Biochemist: The target is a Fis family transcriptional regulator from Actinomycetota.

Target sequence: MRWEALFADMEAQLEAAERAGVRADVAELVRAERATVHLVDRLRAAVGRQVRVHVLGAEVIQGEVIDATEQWLLVGQERERRVLVPSRAIVAIAGLGAHAAPEPGRVERRLGLGHALRVLARDRAAVLVRSGDVELAGVLGAVGADHVEVVARDARGAAASSVVPFASLATIRTG

Starting minibinder: SNEAILDEMRRMIHDVFAPDGLAEPMLAIFDRHVSEAQAEGMTDADYEELFRQMEAYLARVDERLRRNREAAAR

Structure prediction before any mutation:
């Protein structure tokens, strides 16, 4: 009829406005769910991905995420080299992606930095430890509650140890 | 008068759509279609028919928008 186009246009405008309101409500619900995601959950979802990790002291570590806990990140590099990065030494991460893994069990969350370092010490792995501006090469000795020993040999073969507080520990490289 | 009929319809459109922020776009649609129809020629019967149809449409839309606002408040 003569006025059918008028009412069709008004109805189309109303339907578009209603649709936009529904989309806004859904978008807010998605944003609220993302606000509960922890970094470690995204790191676990990123296992196998290439990342760039900016570390205290302007160091940049590039490699594949191997594993992560609340206290540390393990990055794999070429030739089976690995870099253990305490979580508090992480400044920024690029290449992480948006997905989050499900929360782990309570036992998995208790695998702390000391545990990871005791494994390296048991393996007698050759390490390069960076703490602040200091680099220490050797093997890991005793691992305390908040520190670790790095045992090195000087040019004459004598053993020497240094005590590295976890507070200043930046990277532990193996391989 | 025919102008009074149009002004009454504009008032009705405003009152129904203003609470949801839609009055301006709906009035623009209304004015465009009426302007085009006037350019083609409108009789008194055309204005009366438009008023009848607009009153019926806005009654349905007013109730629909009220329900939408109530649903959003829950």
């Amino acid at each position: 009829m003569r006025w059918e186009a008028l009412f069709a246009d008004m109805e189309a405008q109303l339907e578009a406005a209603e649709r936009a309101g529904v989309r806004a409500d859904v978008a807010e619900l998605v944003r609220a769910e993302r606000a509960t995601v922890h970094l470690v959950d995204r790191l676990r979802a990123a296992v196998g991905r290439q990342v760039r990790v900016h570390v205290l002291g302007a160091e940049v570590i590039q490699g594949e995420v191997i594993d992560a806990t609340e206290q540390w990140l393990l990055v794999g590099q070429e030739r089976e080299r690995r870099v253990l990065v305490p979580s508090r030494a992480i400044v920024a991460i690029a290449g992480l992606g948006a997905h989050a893994a499900p929360e782990p069990g309570r036992v998995e969350r208790r695998l702390g930095l000391g545990h990871a370092l005791r494994v390296l010490a048991r393996d007698r792995a050759a390490v390069l430890v960076r703490s602040g501006d200091v680099e220490l090469a050797g093997v890991l000795g005793a691992v305390g509650a908040d520190h670790v020993e790095v045992v090195a040999r000087d040019a004459r073969g004598a053993a020497a140890s240094s005590v590295v507080p976890f507070a200043s520990l930046a990277t532990i490289r193996t391989g | 008068s025919n102008e009074a009929i149009l002004d009454e319809m504009r008032r009705m459109i405003h009152d129904v759509f203003a609470p949801d922020g839609l009055a301006e776009p709906m009035l623009a649609i209304f004015d465009r279609h009426v302007s085009e129809a006037q350019a083609e020629g409108m009789t008194d019967a055309d204005y009366e028919e438009l008023f009848r149809q607009m009153e019926a449409y806005l009654a349905r839309v007013d109730e629909r928008l009220r329900r939408n606002r109530e649903a959003a408040a829950r």

Structural biologist: All structures and binding effects here are computer predictions, not laboratory measurements.

Biochemist: The first trial is Leu50→Lys, in the binder's third helix, where leucine rests against target Trp3 and Phe7. What happens?

Structural biologist: It is predicted to bind more weakly than the start, with no reliable placement on the target. A charge probably suits those aromatic rings poorly.

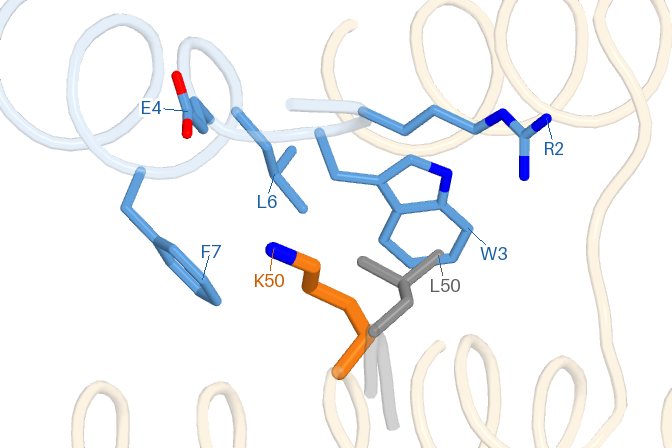
Leu50→Lys near target Trp3 and Phe7, with the old side chain gray, the new one orange and target residues blue. Each close-up shows one of several predicted models, with close polar atoms joined by dashes; only those that persist from model to model count as bonds in the text.

Biochemist: What about Leu22→Tyr, in the second helix, where leucine touches target Ala17?

Structural biologist: Predicted binding is essentially unchanged. Tyrosine also reaches target Leu14, while binder Phe17 shifts from target Met10 to Leu14, so packing seems merely rearranged.

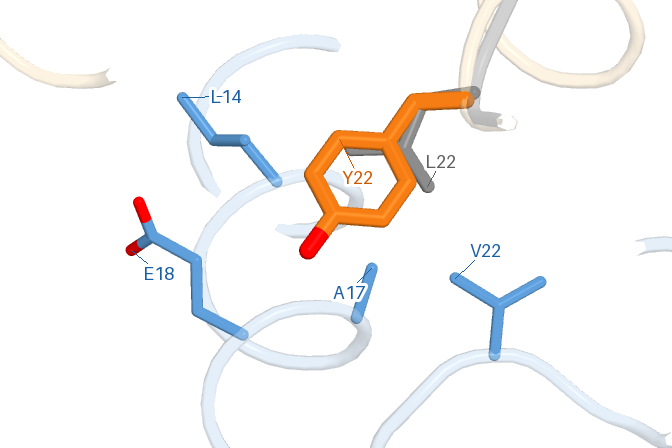
Leu22→Tyr beside target Leu14 and Ala17, with the old binder overlaid on the new pose.

Biochemist: Next come Glu24→His, Pro25→Lys and Arg32→Met, all in that helix. Glu24 has no steady partner, Pro25 touches target Gln13, and Arg32 forms a salt bridge with target Asp9.

Structural biologist: The modelled interaction gets stronger, making this the current lead. His24 lies against target Trp72, Leu74, Ala116 and Val119, Lys25 pairs with target Asp67 and Glu108, and Met32 meets target His115. The broader interface probably helps, though this trial cannot apportion credit.

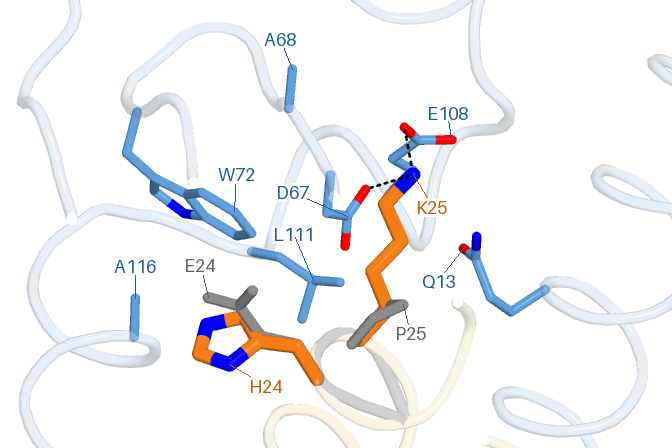
Pro25→Lys and Glu24→His near target Asp67, Trp72, Glu108 and Ala116, with the old binder overlaid.

Biochemist: And Leu50→Met, at the contact with target Trp3 and Phe7?

Structural biologist: It matches the current lead in silico, so leucine stays. Methionine keeps Trp3 and trades Phe7 for target Leu6. Unlike lysine, it presumably keeps the patch nonpolar.

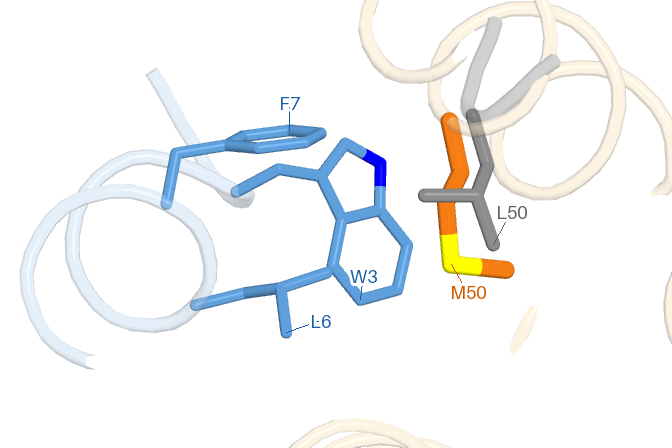
Leu50→Met among target Trp3, Leu6 and Phe7.

Biochemist: Binder Ala37 touches target Trp3, and its backbone hydrogen-bonds to target Arg2. How does Ala37→Leu fare?

Structural biologist: Predicted binding holds level, and alanine stays. Leucine contacts both residues, but the hydrogen bond goes and binder Met42 loses Trp3, so gains and losses may cancel.

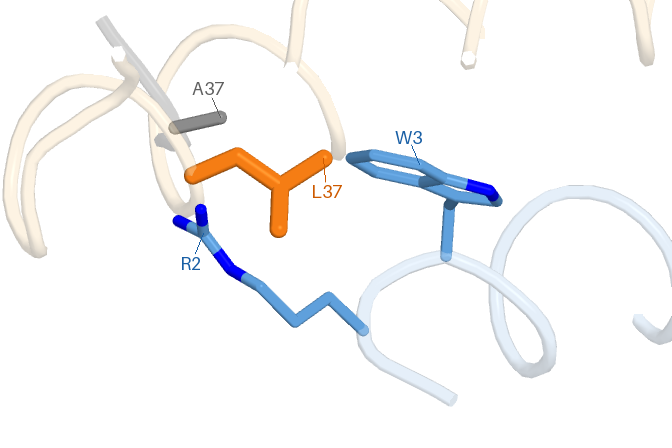
Ala37→Leu beside target Arg2 and Trp3.

Biochemist: Now Asp31→Phe, Asp46→Val and Asn68→His. Asp31 pairs with target Arg122, Asp46 with target Arg2, and Asn68 hydrogen-bonds to target Glu18.

Structural biologist: This variant is predicted to bind far worse, and its position becomes uncertain. Removing the acidic partners of those arginines is a plausible cause, but no substitution is isolated.

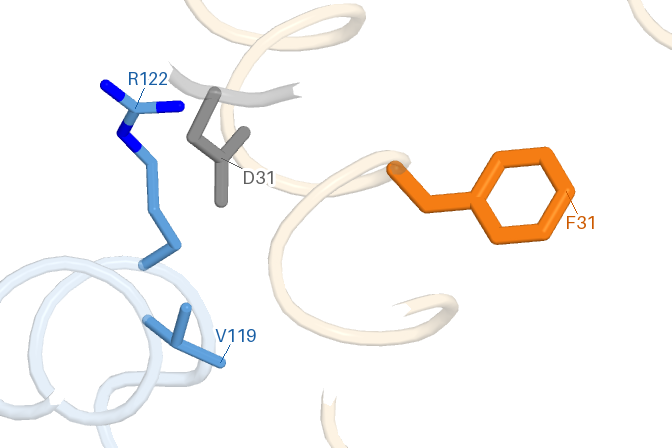
Asp31→Phe near target Val119 and Arg122, with the variant laid onto the earlier pose.

Biochemist: What does Met32→Pro do, where methionine leans on target His115?

Structural biologist: The modelled interaction gets much weaker, with no dependable arrangement. Proline lacks a backbone amide hydrogen and probably distorts the binder's second helix.

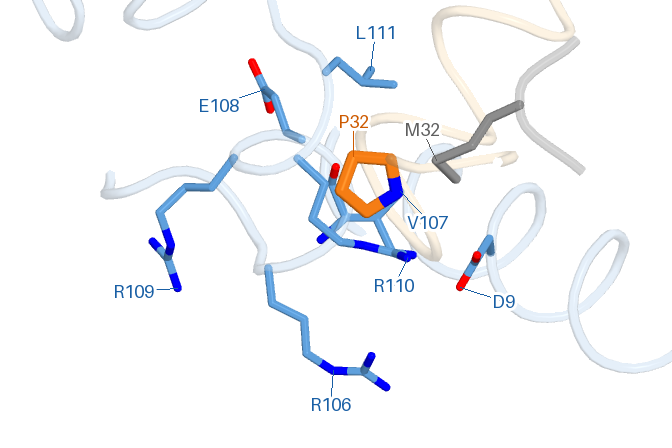
Met32→Pro near target Asp9, Arg110 and Leu111, superimposed on the earlier pose.

Biochemist: Take Ala28→Lys, Asp31→Ala and Arg64→Tyr. Ala28 grazes target Leu111, His115 and Val119, Asp31 pairs with target Arg122, and Arg64 with target Glu11 and Glu18.

Structural biologist: Together they underperform the current lead in silico. Lys28 and Ala31 find no lasting partners, while Tyr64 touches target Leu14 and hydrogen-bonds to Glu18. The lost salt bridges may account for the decline.

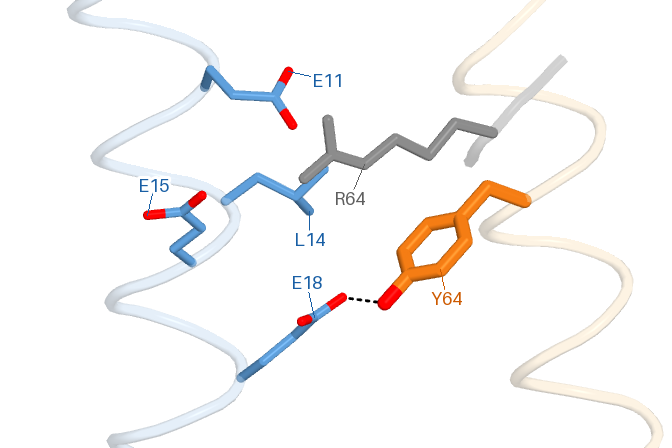
Arg64→Tyr among target Glu11, Leu14 and Glu18.

Biochemist: How about Met26→Glu, Leu50→Ile and Tyr57→Phe? Met26 covers target Met10, Gln13 and Leu14, and Leu50 meets Trp3 and Phe7. Tyr57 touches target Phe7 and Met10 and hydrogen-bonds to Glu11.

Structural biologist: Binding is predicted to be far weaker, and no convincing complex emerges. Burying a charge at position 26 could be responsible, as could losing the tyrosine hydroxyl or reshaping position 50.

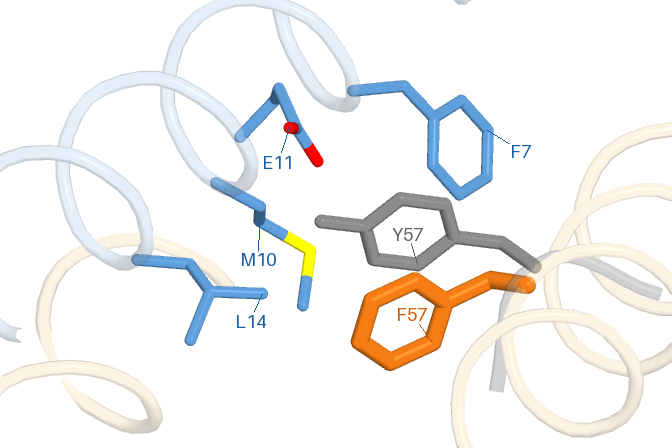
Tyr57→Phe near target Phe7, Met10 and Glu11, shown on the earlier pose.

Biochemist: And Asp31→Glu alone, at the salt bridge with target Arg122?

Structural biologist: It is predicted to bind more tightly and becomes the current lead. The bridge persists, while binder His24 adds target Leu120 and binder Ala28 settles against target His115. The longer acid may let the helix sit more comfortably.

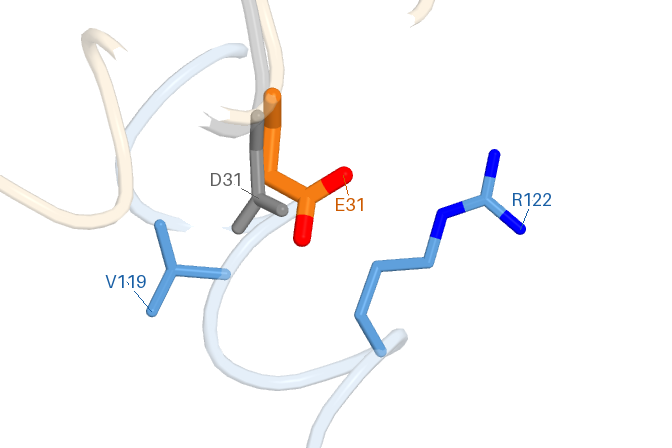
Asp31→Glu beside target Val119 and Arg122.

Biochemist: Binder His24 now touches target Trp72, Leu74, Ala116, Val119 and Leu120, and hydrogen-bonds to the Ala116 backbone. What follows from His24→Phe?

Structural biologist: It outperforms the current lead by a wide margin in silico and replaces it. Phenylalanine keeps the same neighbors without the hydrogen bond. This hydrophobic pocket probably prefers a nonpolar ring, which costs less to take out of water.

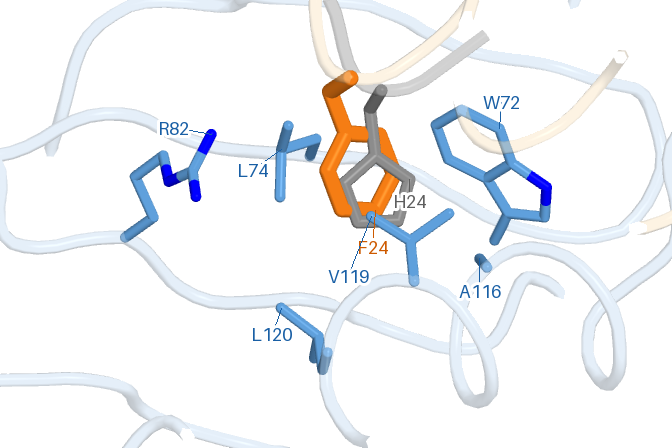
His24→Phe amid target Trp72, Leu74, Ala116, Val119 and Leu120.

Biochemist: Next are Ile29→Tyr, Met32→Thr and Met54→Phe. Ile29 contacts target Asp9, Met10, Gln13, Val107 and Leu111. Met32 touches target Arg110, Leu111 and His115, and Met54 meets Phe7 and Met10.

Structural biologist: The combination is predicted to bind much worse. Tyr29 adds hydrogen bonds to target Gln13 and the Val107 backbone, Thr32 bonds to target Arg118, and Phe54 reaches target Leu6. However, target Arg110 and Leu111 lose position 32, and binder Glu31 loses its salt bridge. Larger rings might crowd the interface, but the culprit is unresolved.

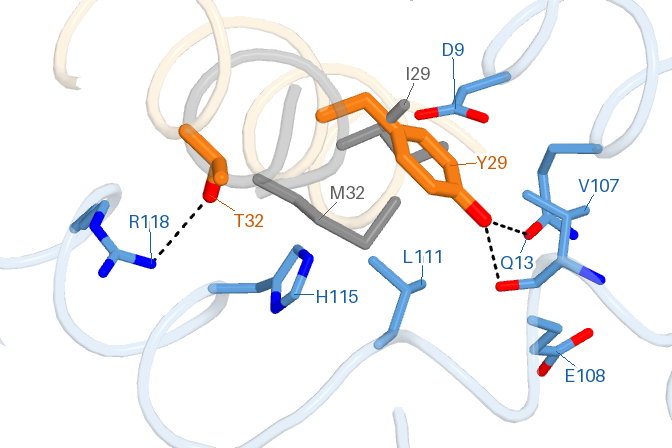
Ile29→Tyr and Met32→Thr near target Gln13, Val107, His115 and Arg118.

Biochemist: Does Gln53→Met matter, where glutamine touches target Phe7?

Structural biologist: The modelled interaction stays about the same, so glutamine remains. Methionine additionally reaches target Met1 and Trp3, perhaps too near the exposed chain end to help.

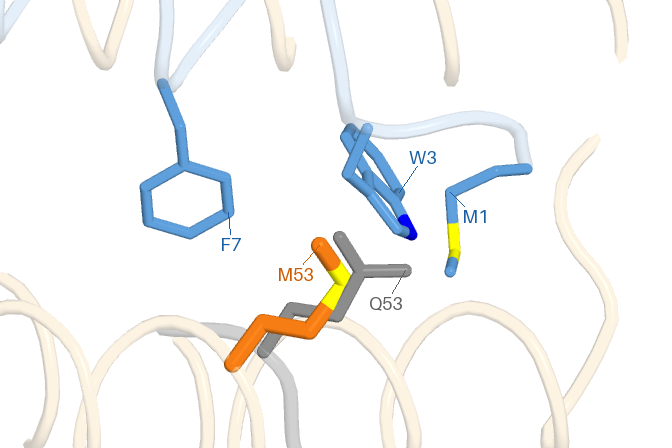
Gln53→Met near target Met1, Trp3 and Phe7.

Biochemist: What about Glu40→Asp, where glutamate pairs with target Arg2?

Structural biologist: It is predicted to bind about equally well, and is not kept. The shorter aspartate only brushes Arg2, suggesting that this bridge contributes little.

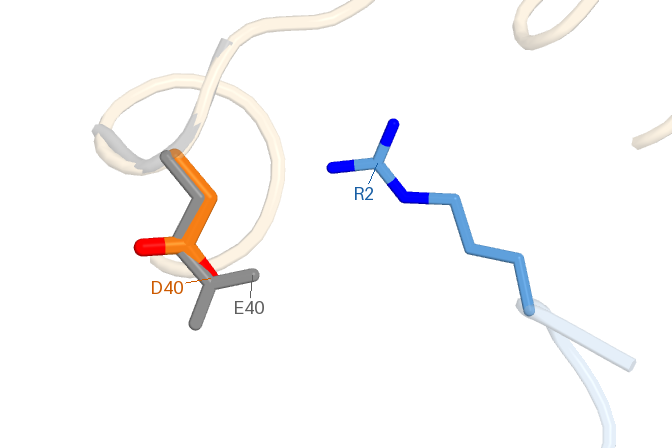
Glu40→Asp beside target Arg2.

Biochemist: Met32→Arg restores the starting residue, where methionine touches target Arg110, Leu111 and His115. How does it compare?

Structural biologist: It underperforms badly in silico. Arginine regains the bridge to target Asp9, but loses Leu111 and brings positive charge close to Arg110. Repulsion and poorer packing probably outweigh the bridge.

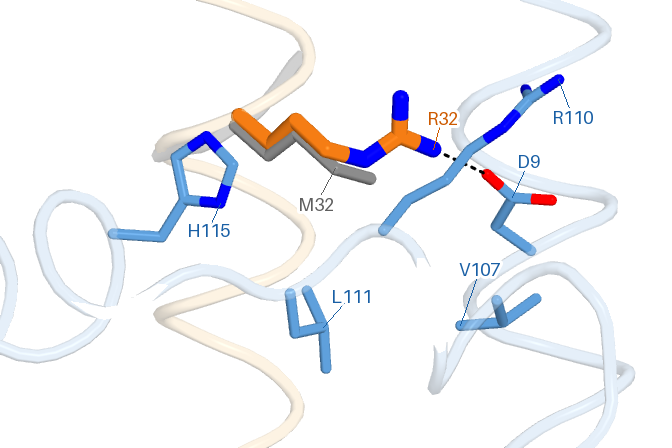
Met32→Arg among target Asp9, Arg110, Leu111 and His115.

Biochemist: And Gly41→Ala, in the binder loop whose backbone hydrogen-bonds to target Arg2?

Structural biologist: The modelled interaction gets far weaker, and the binder has no trustworthy placement. The turn may need backbone angles that glycine adopts easily and alanine does not.

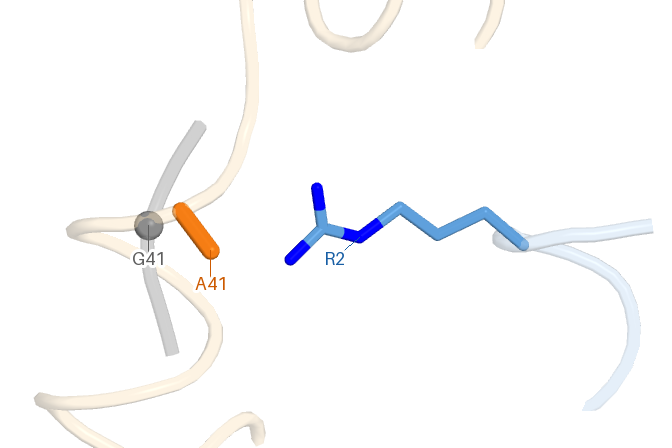
Gly41→Ala near target Arg2, with the variant overlaid on the earlier pose.

Biochemist: Which design is best overall?

Structural biologist: The one carrying Glu24→Phe, Pro25→Lys, Asp31→Glu and Arg32→Met, which is predicted to bind far more tightly than the start.

Final sequence: SNEAILDEMRRMIHDVFAPDGLAFKMLAIFEMHVSEAQAEGMTDADYEELFRQMEAYLARVDERLRRNREAAAR

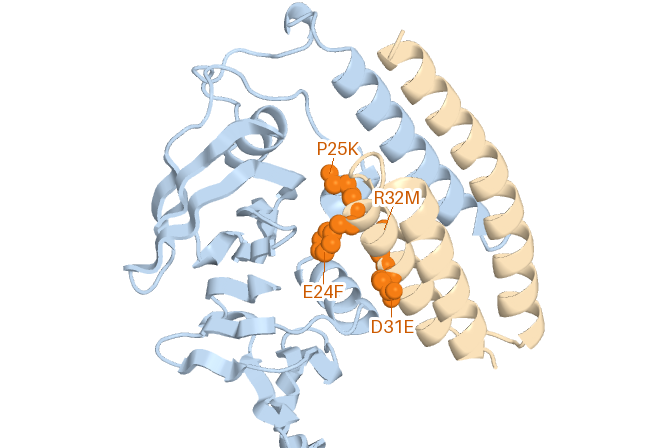
The final complex, with the target pale blue, the binder pale orange and side chains that differ from the start as orange spheres.

Biochemist: So what does this target want from a binder?

Structural biologist: The predictions favor a nonpolar core with complementary charges around it. Single substitutions support phenylalanine at binder position 24 for the pocket around target Trp72, glutamate at 31 facing target Arg122, methionine at 32, glycine at 41, and leucine or methionine at 50.

Binder Met26, Ile29, Met54 and Tyr57 cover the target helix around Phe7, Met10 and Leu14. Binder Lys25 pairs with target Asp67 and Glu108, Asp46 with target Arg2, and Arg64 with target Glu11 and Glu18. These positions changed only in groups, so their individual importance is less certain.

The predictions disfavor lysine at binder position 50, arginine or proline at 32, and even alanine at 41. Larger or greasier side chains at 22, 37 and 53 bring no predicted gain.